Substitutions in a minibinder against a Bacteroidota VOC domain protein

The binder covered a surface of β-strands and neighbouring loops on its target, a VOC domain-containing protein from Bacteroidota. The strands presented tryptophans among polar side chains, and the loops carried prolines, glutamates and lysines. All structures and binding effects described here were computed, and none is an experimental observation.

Target sequence: MNTKFEAGINIAIKVPKSKYEKTVAFYRDILKLEVEEKPIANPTVSKTHKVKFGNNIIWLDCVDNYTHSETWLQLTVPDVEAATDHLRLNGVETCDELEELPKNMHWIQDPAGTVFNLQKREIKQSE

Starting binder, 71 residues: QYPRWARFIFGDELNEDAERVAEGMLLVDKDDDRARSILRSYAGSESRRVRRVAREYLREYLGDDDPDWDD

In silico complex, binder last:
């Protein structure tokens, strides 16, 4: 069970700057979901909005140098090194070249190129 | 500045303190003394996610454990 993958709650949608305001308006004004602008201090993500999305959170991140949107997902496991060993045995390599990562964290992709942040599952969190 | 993975660690509590903790996390195995110094500054943070991440990294990777910290 040290390699039991479970979904994380965070979904990050990287939205090109040219489409950002219309994308926020889609979620806020057309779908009428709960949308909140959040502070950000990052030169590569100029604006962000939090969208409550059932048991998940969608982050609409404005990125200046993207030409197409990308969606990044989250997976958690009890033991990250055991999970990466399992993935490697099944022909799945990590793709940590996407950005420098701290200990106990990796980037992985499905065969279609969908990016997942793989991290250690935290023990029971208060709500 | 915070890296792209920081959202997946800090969630809704991604703030300037979280950004500093993220810097400390990246220094583990590169400059452990500096990593420890930064992370200790946030081990008592008022932000629950920032505090827990800082304490976990200190305990797990830097040999710095305080029996007064909550698990």
């Amino acid at each position: 069970m040290n390699t039991k993958f479970e979904a994380g709650i965070n979904i990050a949608i990287k939205v090109p700057k040219s489409k950002y305001e219309k994308t926020v308006a889609f979620y806020r004004d057309i779908l009428k979901l709960e949308v909140e602008e959040k502070p950000i201090a990052n030169p590569t993500v100029s604006k962000t909005h939090k969208v409550k999305f059932g048991n998940n959170i969608i982050w609409l991140d404005c990125v200046d140098n993207y030409t197409h949107s990308e969606t990044w997902l989250q997976l958690t496991v009890p033991d990250v090194e055991a999970a990466t060993d399992h993935l490697r045995l099944n022909g799945v390599e990590t793709c940590d070249e996407l950005e420098e990562l701290p200990k106990n964290m990796h980037w992985i992709q499905d065969p279609a190129g969908t990016v997942f942040n793989l991290q250690k599952r935290e023990i029971k969190q208060s709500e | 500045q915070y890296p792209r993975w920081a959202r997946f660690i800090f969630g809704d509590e991604l703030n300037e303190d979280a950004e500093r903790v993220a810097e400390g996390m990246l220094l583990v195995d590169k400059d452990d003394d500096r990593a420890r110094s930064i992370l200790r500054s946030y081990a008592g943070s008022e932000s629950r996610r920032v505090r827990r991440v800082a304490r976990e990294y200190l305990r797990e990777y830097l040999g710095d454990d305080d029996p007064d910290w909550d698990d």

The binder's first helix lay against the strands, while its second and fourth helices met the target loop from Glu99 to Lys103. Each candidate carried binder substitutions and was compared with the template, the best design up to that point.

L26M left the modelled interaction essentially unchanged. In the second helix, methionine rested against target Glu100, Leu101 and Pro102 just as leucine had, suggesting that either hydrophobic side chain suited this spot. The template was kept.

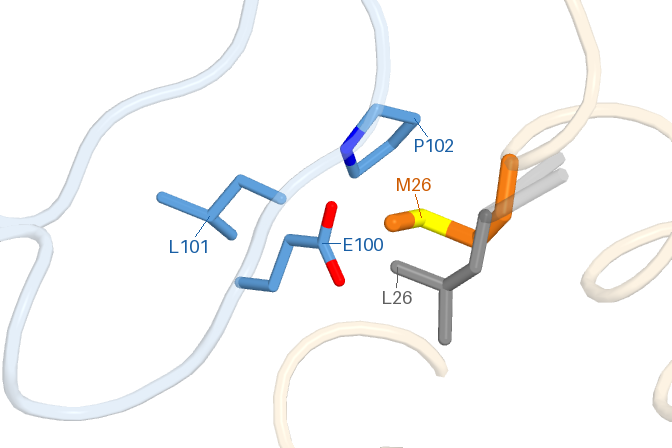
L26M beside target Glu100, Leu101 and Pro102, with the old side chain gray, the new one orange and target residues blue. These views use one predicted model apiece and draw its polar contacts as dashes; a bond that most other predictions lack is treated as absent in the text.

Q1W, W5R, R7F and F8L together were predicted to destabilize the complex severely, and no reliable binding arrangement emerged. In the first helix, Trp5 had touched target Leu101, Pro102, Met105 and Trp107, while Phe8 lay against target Trp72 and Trp107. Losing both rings was a plausible cause, although the individual effects could not be separated.

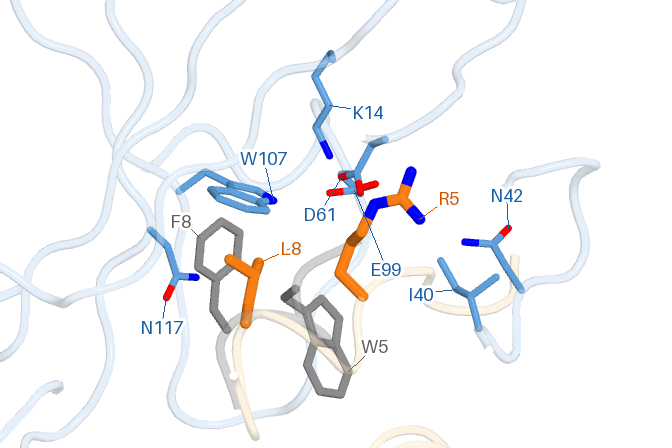
F8L and W5R near target Glu99, Trp107 and Asn117.

With W5P and D12Y, the modelled interaction became much weaker, leaving no dependable structure. Proline lacks both tryptophan's broad ring and the amide hydrogen a backbone needs to donate a hydrogen bond. Tyrosine could not replace the salt bridges from binder Asp12 to target Lys38 and Lys50. Either change might have sufficed.

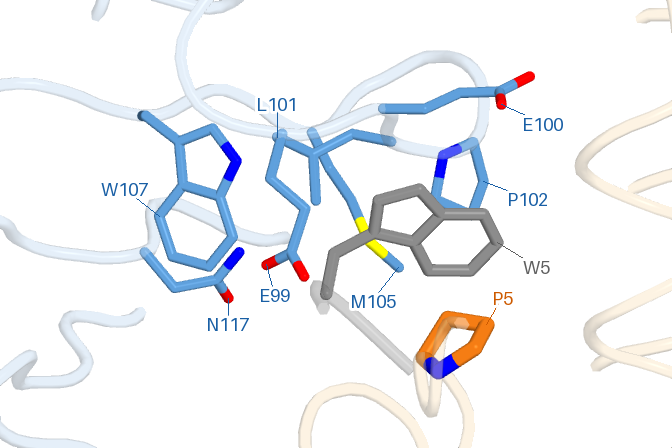
W5P among target Glu99, Leu101, Pro102, Met105 and Trp107.

The candidate combining F8L, L26M, V28L and Y57G was predicted to be far less stable in complex, and its placement was uncertain. Since L26M alone had been tolerated, suspicion fell mainly on the lost rings: Phe8 against the target's strands, and Tyr57, in the fourth helix, against target Pro102 and Lys103.

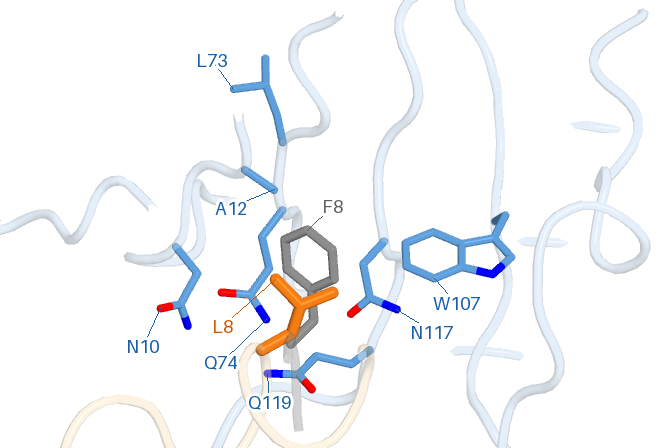
F8L near target Asn10, Gln74, Trp107 and Asn117.

D12L alone weakened the modelled interaction drastically. Asp12, in the loop after the first helix, had paired with target Lys38 and Lys50, and with leucine there the binder could not be placed reliably. These lysines apparently needed an acidic partner, which also fitted the earlier candidate containing D12Y.

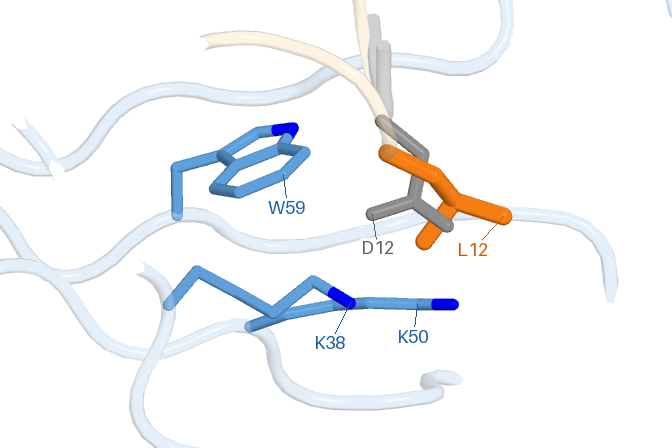
D12L beside target Lys38, Lys50 and Trp59.

I9K, V28I, R49H and E56Y were jointly predicted to stabilize the complex. Lys9 preserved isoleucine's contact with target Met105 and formed a salt bridge to target Glu122, which binder residue 49 now only grazed. Ile28 stayed against target Lys103, and Tyr56 hydrogen-bonded to target Asn104, where Glu56 had merely brushed target Lys120. Binder Tyr61 lost its own bond to Asn104, and Tyr57 left target Pro102. No single substitution could be credited, and all four entered the template.

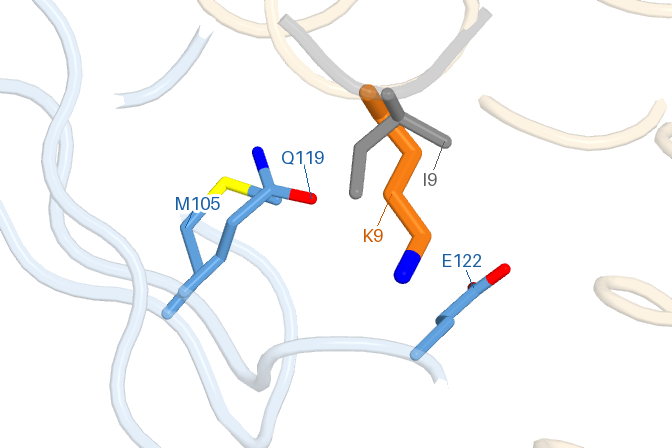
I9K with target Met105, Gln119 and Glu122.

A much weaker modelled interaction followed from E19Y, M25K, L26G and R52P, with no credible placement. Binder Met25 and Leu26 had covered the target loop around Pro102, so lysine and glycine probably spoiled a hydrophobic patch. Glycine and proline may also have unsettled the second and fourth helices.

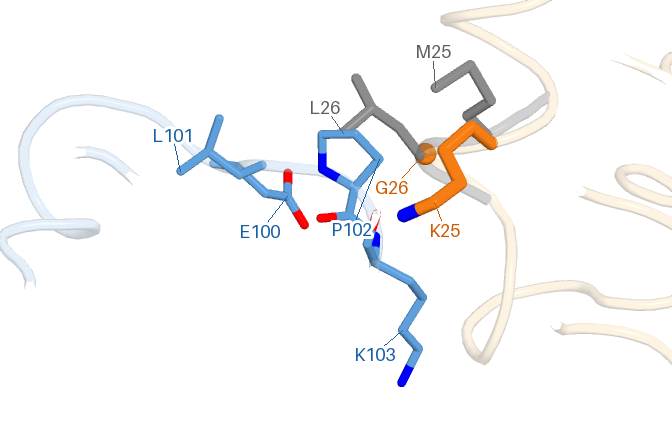
L26G and M25K, overlaid on the template's pose, near target Glu100, Leu101, Pro102 and Lys103.

R4Y, R7K, E19D and I28V were predicted to destabilize the complex greatly. In the first helix, Arg4 had touched target Trp72 and Glu99, and Arg7 had rested on target Trp59. Binder Glu19 had made little contact, and I28V restored the starting residue. Without a trustworthy structure, the cause remained unresolved.

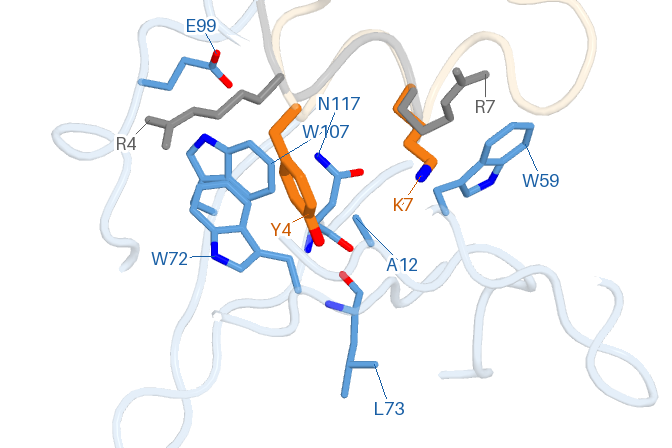
R4Y and R7K, overlaid on the template's pose, near target Trp59, Trp72 and Glu99.

When L26M was paired with K30R, the modelled interaction grew stronger. Met26 kept leucine's partners, and Arg30, in the loop after the second helix, kept lysine's salt bridge to target Glu100. Binder Lys9 lost its bridge, and Trp5 lost its packing against target Glu99 and its bond to the Glu100 backbone, so the contacts did not explain the gain. Both substitutions were carried forward.

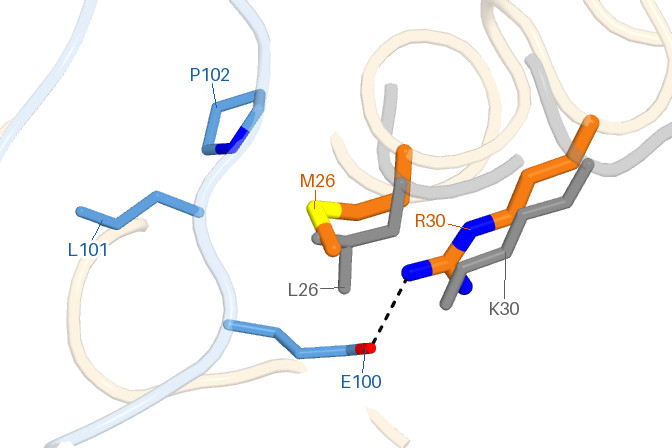
L26M and K30R beside target Glu100, Leu101 and Pro102.

G11A with Y57W made the modelled interaction far weaker and the binder's position uncertain. Gly11 sat in a loop close to target Asn10 and Trp59, where a methyl group might have crowded the interface or strained the turn. Tryptophan also lacked the hydroxyl with which binder Tyr57 probably bonded to the backbone of target Lys103.

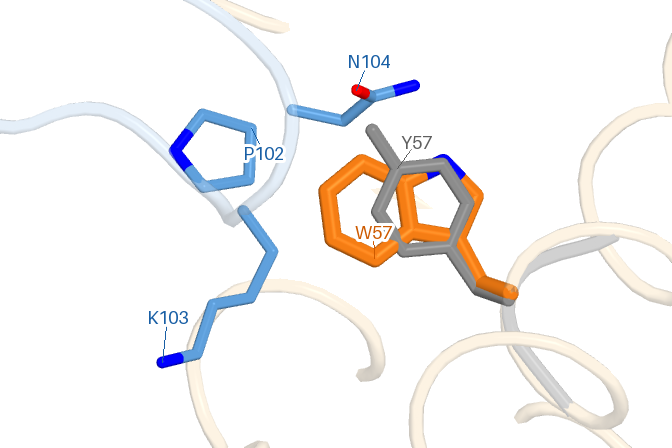
Y57W, overlaid on the template's pose, near target Pro102, Lys103 and Asn104.

R4M and R52N were predicted to destabilize the complex. Methionine removed Arg4's positive charge from beside target Lys14 and touched target Ala12, Trp72 and Trp107, while Asn52 gave up a marginal contact. Binder Arg7 and Lys9 gained salt bridges, but Asp12 lost target Lys38 and Trp59, and Phe8 lost a backbone bond to target Gln119. Relieving the repulsion apparently did not offset these losses.

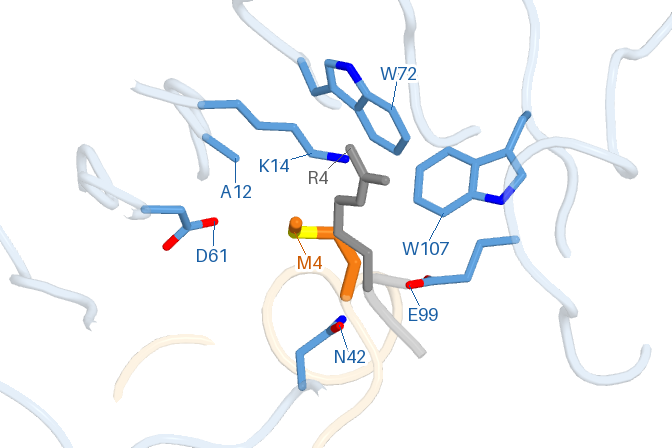
R4M among target Ala12, Lys14, Trp72 and Trp107.

The modelled interaction also weakened with R4A, R7H, R30K and R52L. Ala4 touched only target Asn42, abandoning Trp72 and Glu99. His7 stayed on target Trp59, Lys30 retained the salt bridge, and Leu52 made no lasting contact. Although the binder's N-terminus gained contacts, Trp5 lost target Trp107 and Phe8 lost target Trp72, suggesting that the first helix was seated less well.

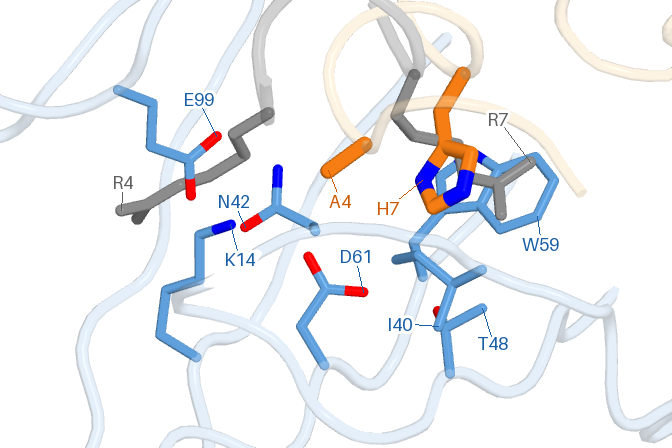
R4A and R7H near target Asn42, Thr48, Trp59 and Glu99.

For Q1M with F8N, the prediction was a greatly destabilized complex with no settled geometry. Binder Gln1 had only skimmed target Pro43, whereas Phe8 filled a site lined by target Ala12, Trp72, Leu73 and Trp107. A small polar amide in place of that ring was the likelier cause.

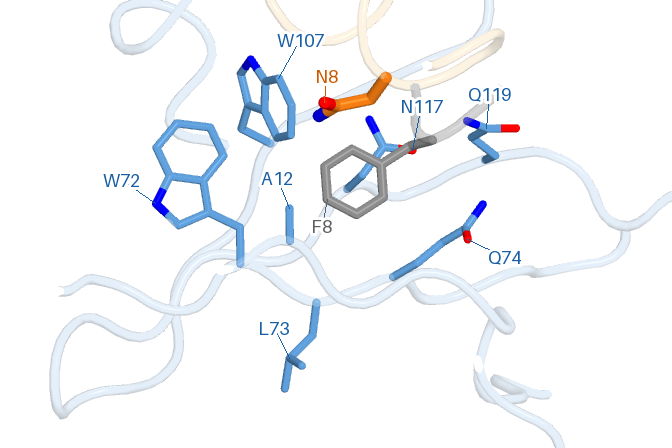
F8N, overlaid on the template's pose, among target Ala12, Trp72, Leu73 and Trp107.

F8Y, E19D, M26Q and Y61Q sharply weakened the modelled interaction, again without a reliable structure. Tyrosine kept the ring at position 8, but its hydroxyl may not have fitted. The other substitutions altered contacts with target Ala41, the Pro102 loop, and Lys103 and Asn104, respectively, so blame could not be assigned.

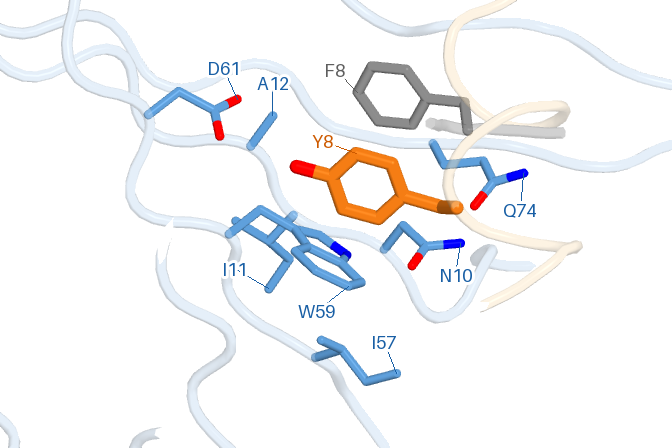
F8Y, overlaid on the template's pose, near target Asn10, Ala12, Ile57 and Trp59.

R7S by itself was predicted to destabilize the complex severely, and the binder lost its defined position. Arginine can lie across an indole ring such as that of target Trp59, which serine is probably too short to cover. Histidine had maintained that contact, although lysine and phenylalanine had appeared only in candidates without reliable structures.

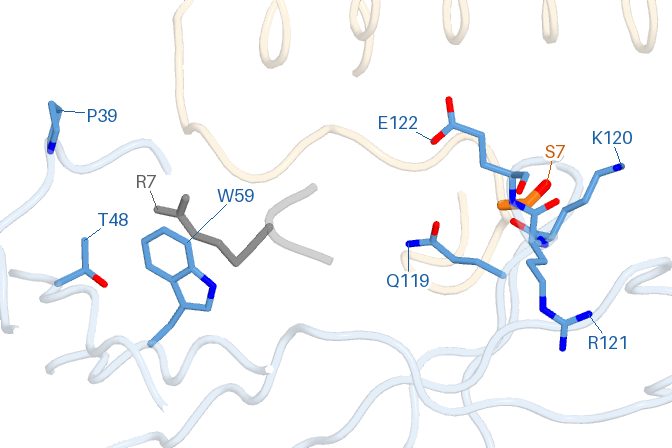
R7S, overlaid on the template's pose, near target Pro39, Thr48 and Trp59.

R4Y alone strengthened the modelled interaction and joined the template. Like methionine and alanine, tyrosine removed the charge beside target Lys14, but it also hydrogen-bonded to target Asp61. It kept target Lys14 and Trp72 as neighbours, added Ala12 and Val45, and preserved the backbone bond to Glu99. Binder Tyr2 gained a backbone bond to target Ala41. A neutral ring with a polar tip seemed to suit this mixed site, so the earlier setback involving R4Y probably arose from its companion substitutions or its different template.

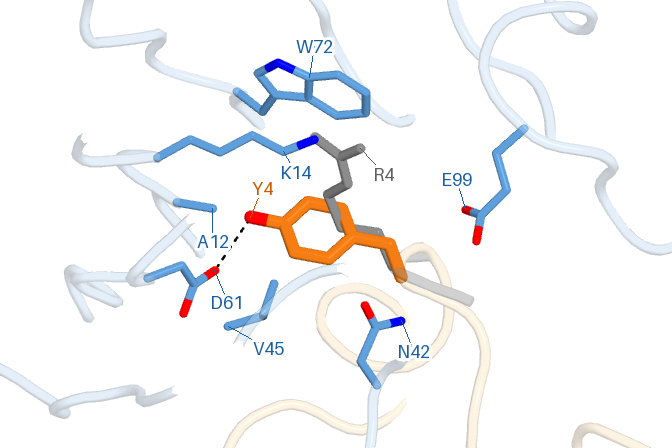
R4Y among target Ala12, Lys14, Val45, Asp61 and Trp72.

With M25S, the modelled interaction became weaker, and the template was retained. Serine scarcely reached target Pro102, which methionine had covered. Binder Tyr57 picked up that proline, but Trp5, Tyr56 and Tyr61 each lost packing. The proline apparently favored a longer nonpolar neighbour.

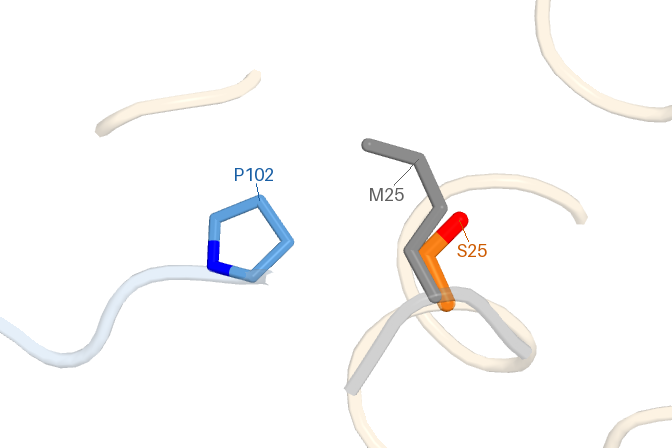
M25S beside target Pro102.

The best design overall carried R4Y, I9K, L26M, V28I, K30R, R49H and E56Y, and was predicted to form a far more stable complex than the starting binder, with a confidently modelled interface.

Final binder: QYPYWARFKFGDELNEDAERVAEGMMLIDRDDDRARSILRSYAGSESRHVRRVARYYLREYLGDDDPDWDD

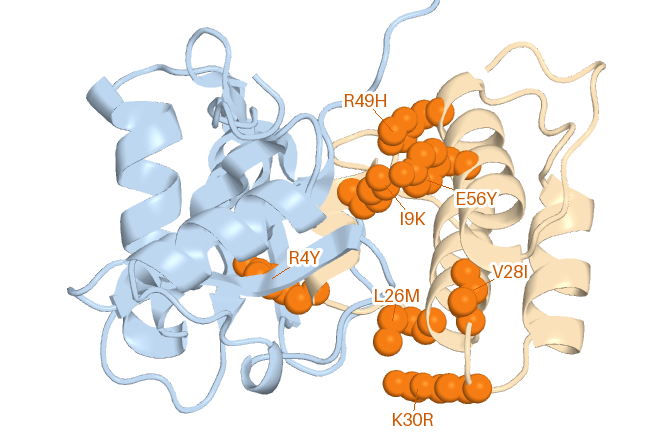
The final complex, with the target pale blue, the binder pale orange and side chains that differ from the start shown as orange spheres.

The predictions favored a first helix rich in aromatic residues: Tyr4 between target Lys14, Asp61 and Trp72, Trp5 against target Pro102, Met105 and Trp107, and Phe8 against target Trp72 and Trp107. They also favored binder Arg7 over target Trp59, an acid at position 12 facing target Lys38 and Lys50, and hydrophobic side chains at positions 25 and 26 around target Pro102. At the edge, the best design paired Asp29 with target Lys103 and Arg30 with target Glu100, and set Tyr56, Tyr57 and Tyr61 along target Lys103 and Asn104.

Single substitutions argued against serine at binder positions 7 and 25 and against replacing the charge at 12 with a hydrophobic group. Combined substitutions argued, less conclusively, against changing Trp5, Phe8, Gly11 or Tyr57, or placing proline or glycine in the contacting helices.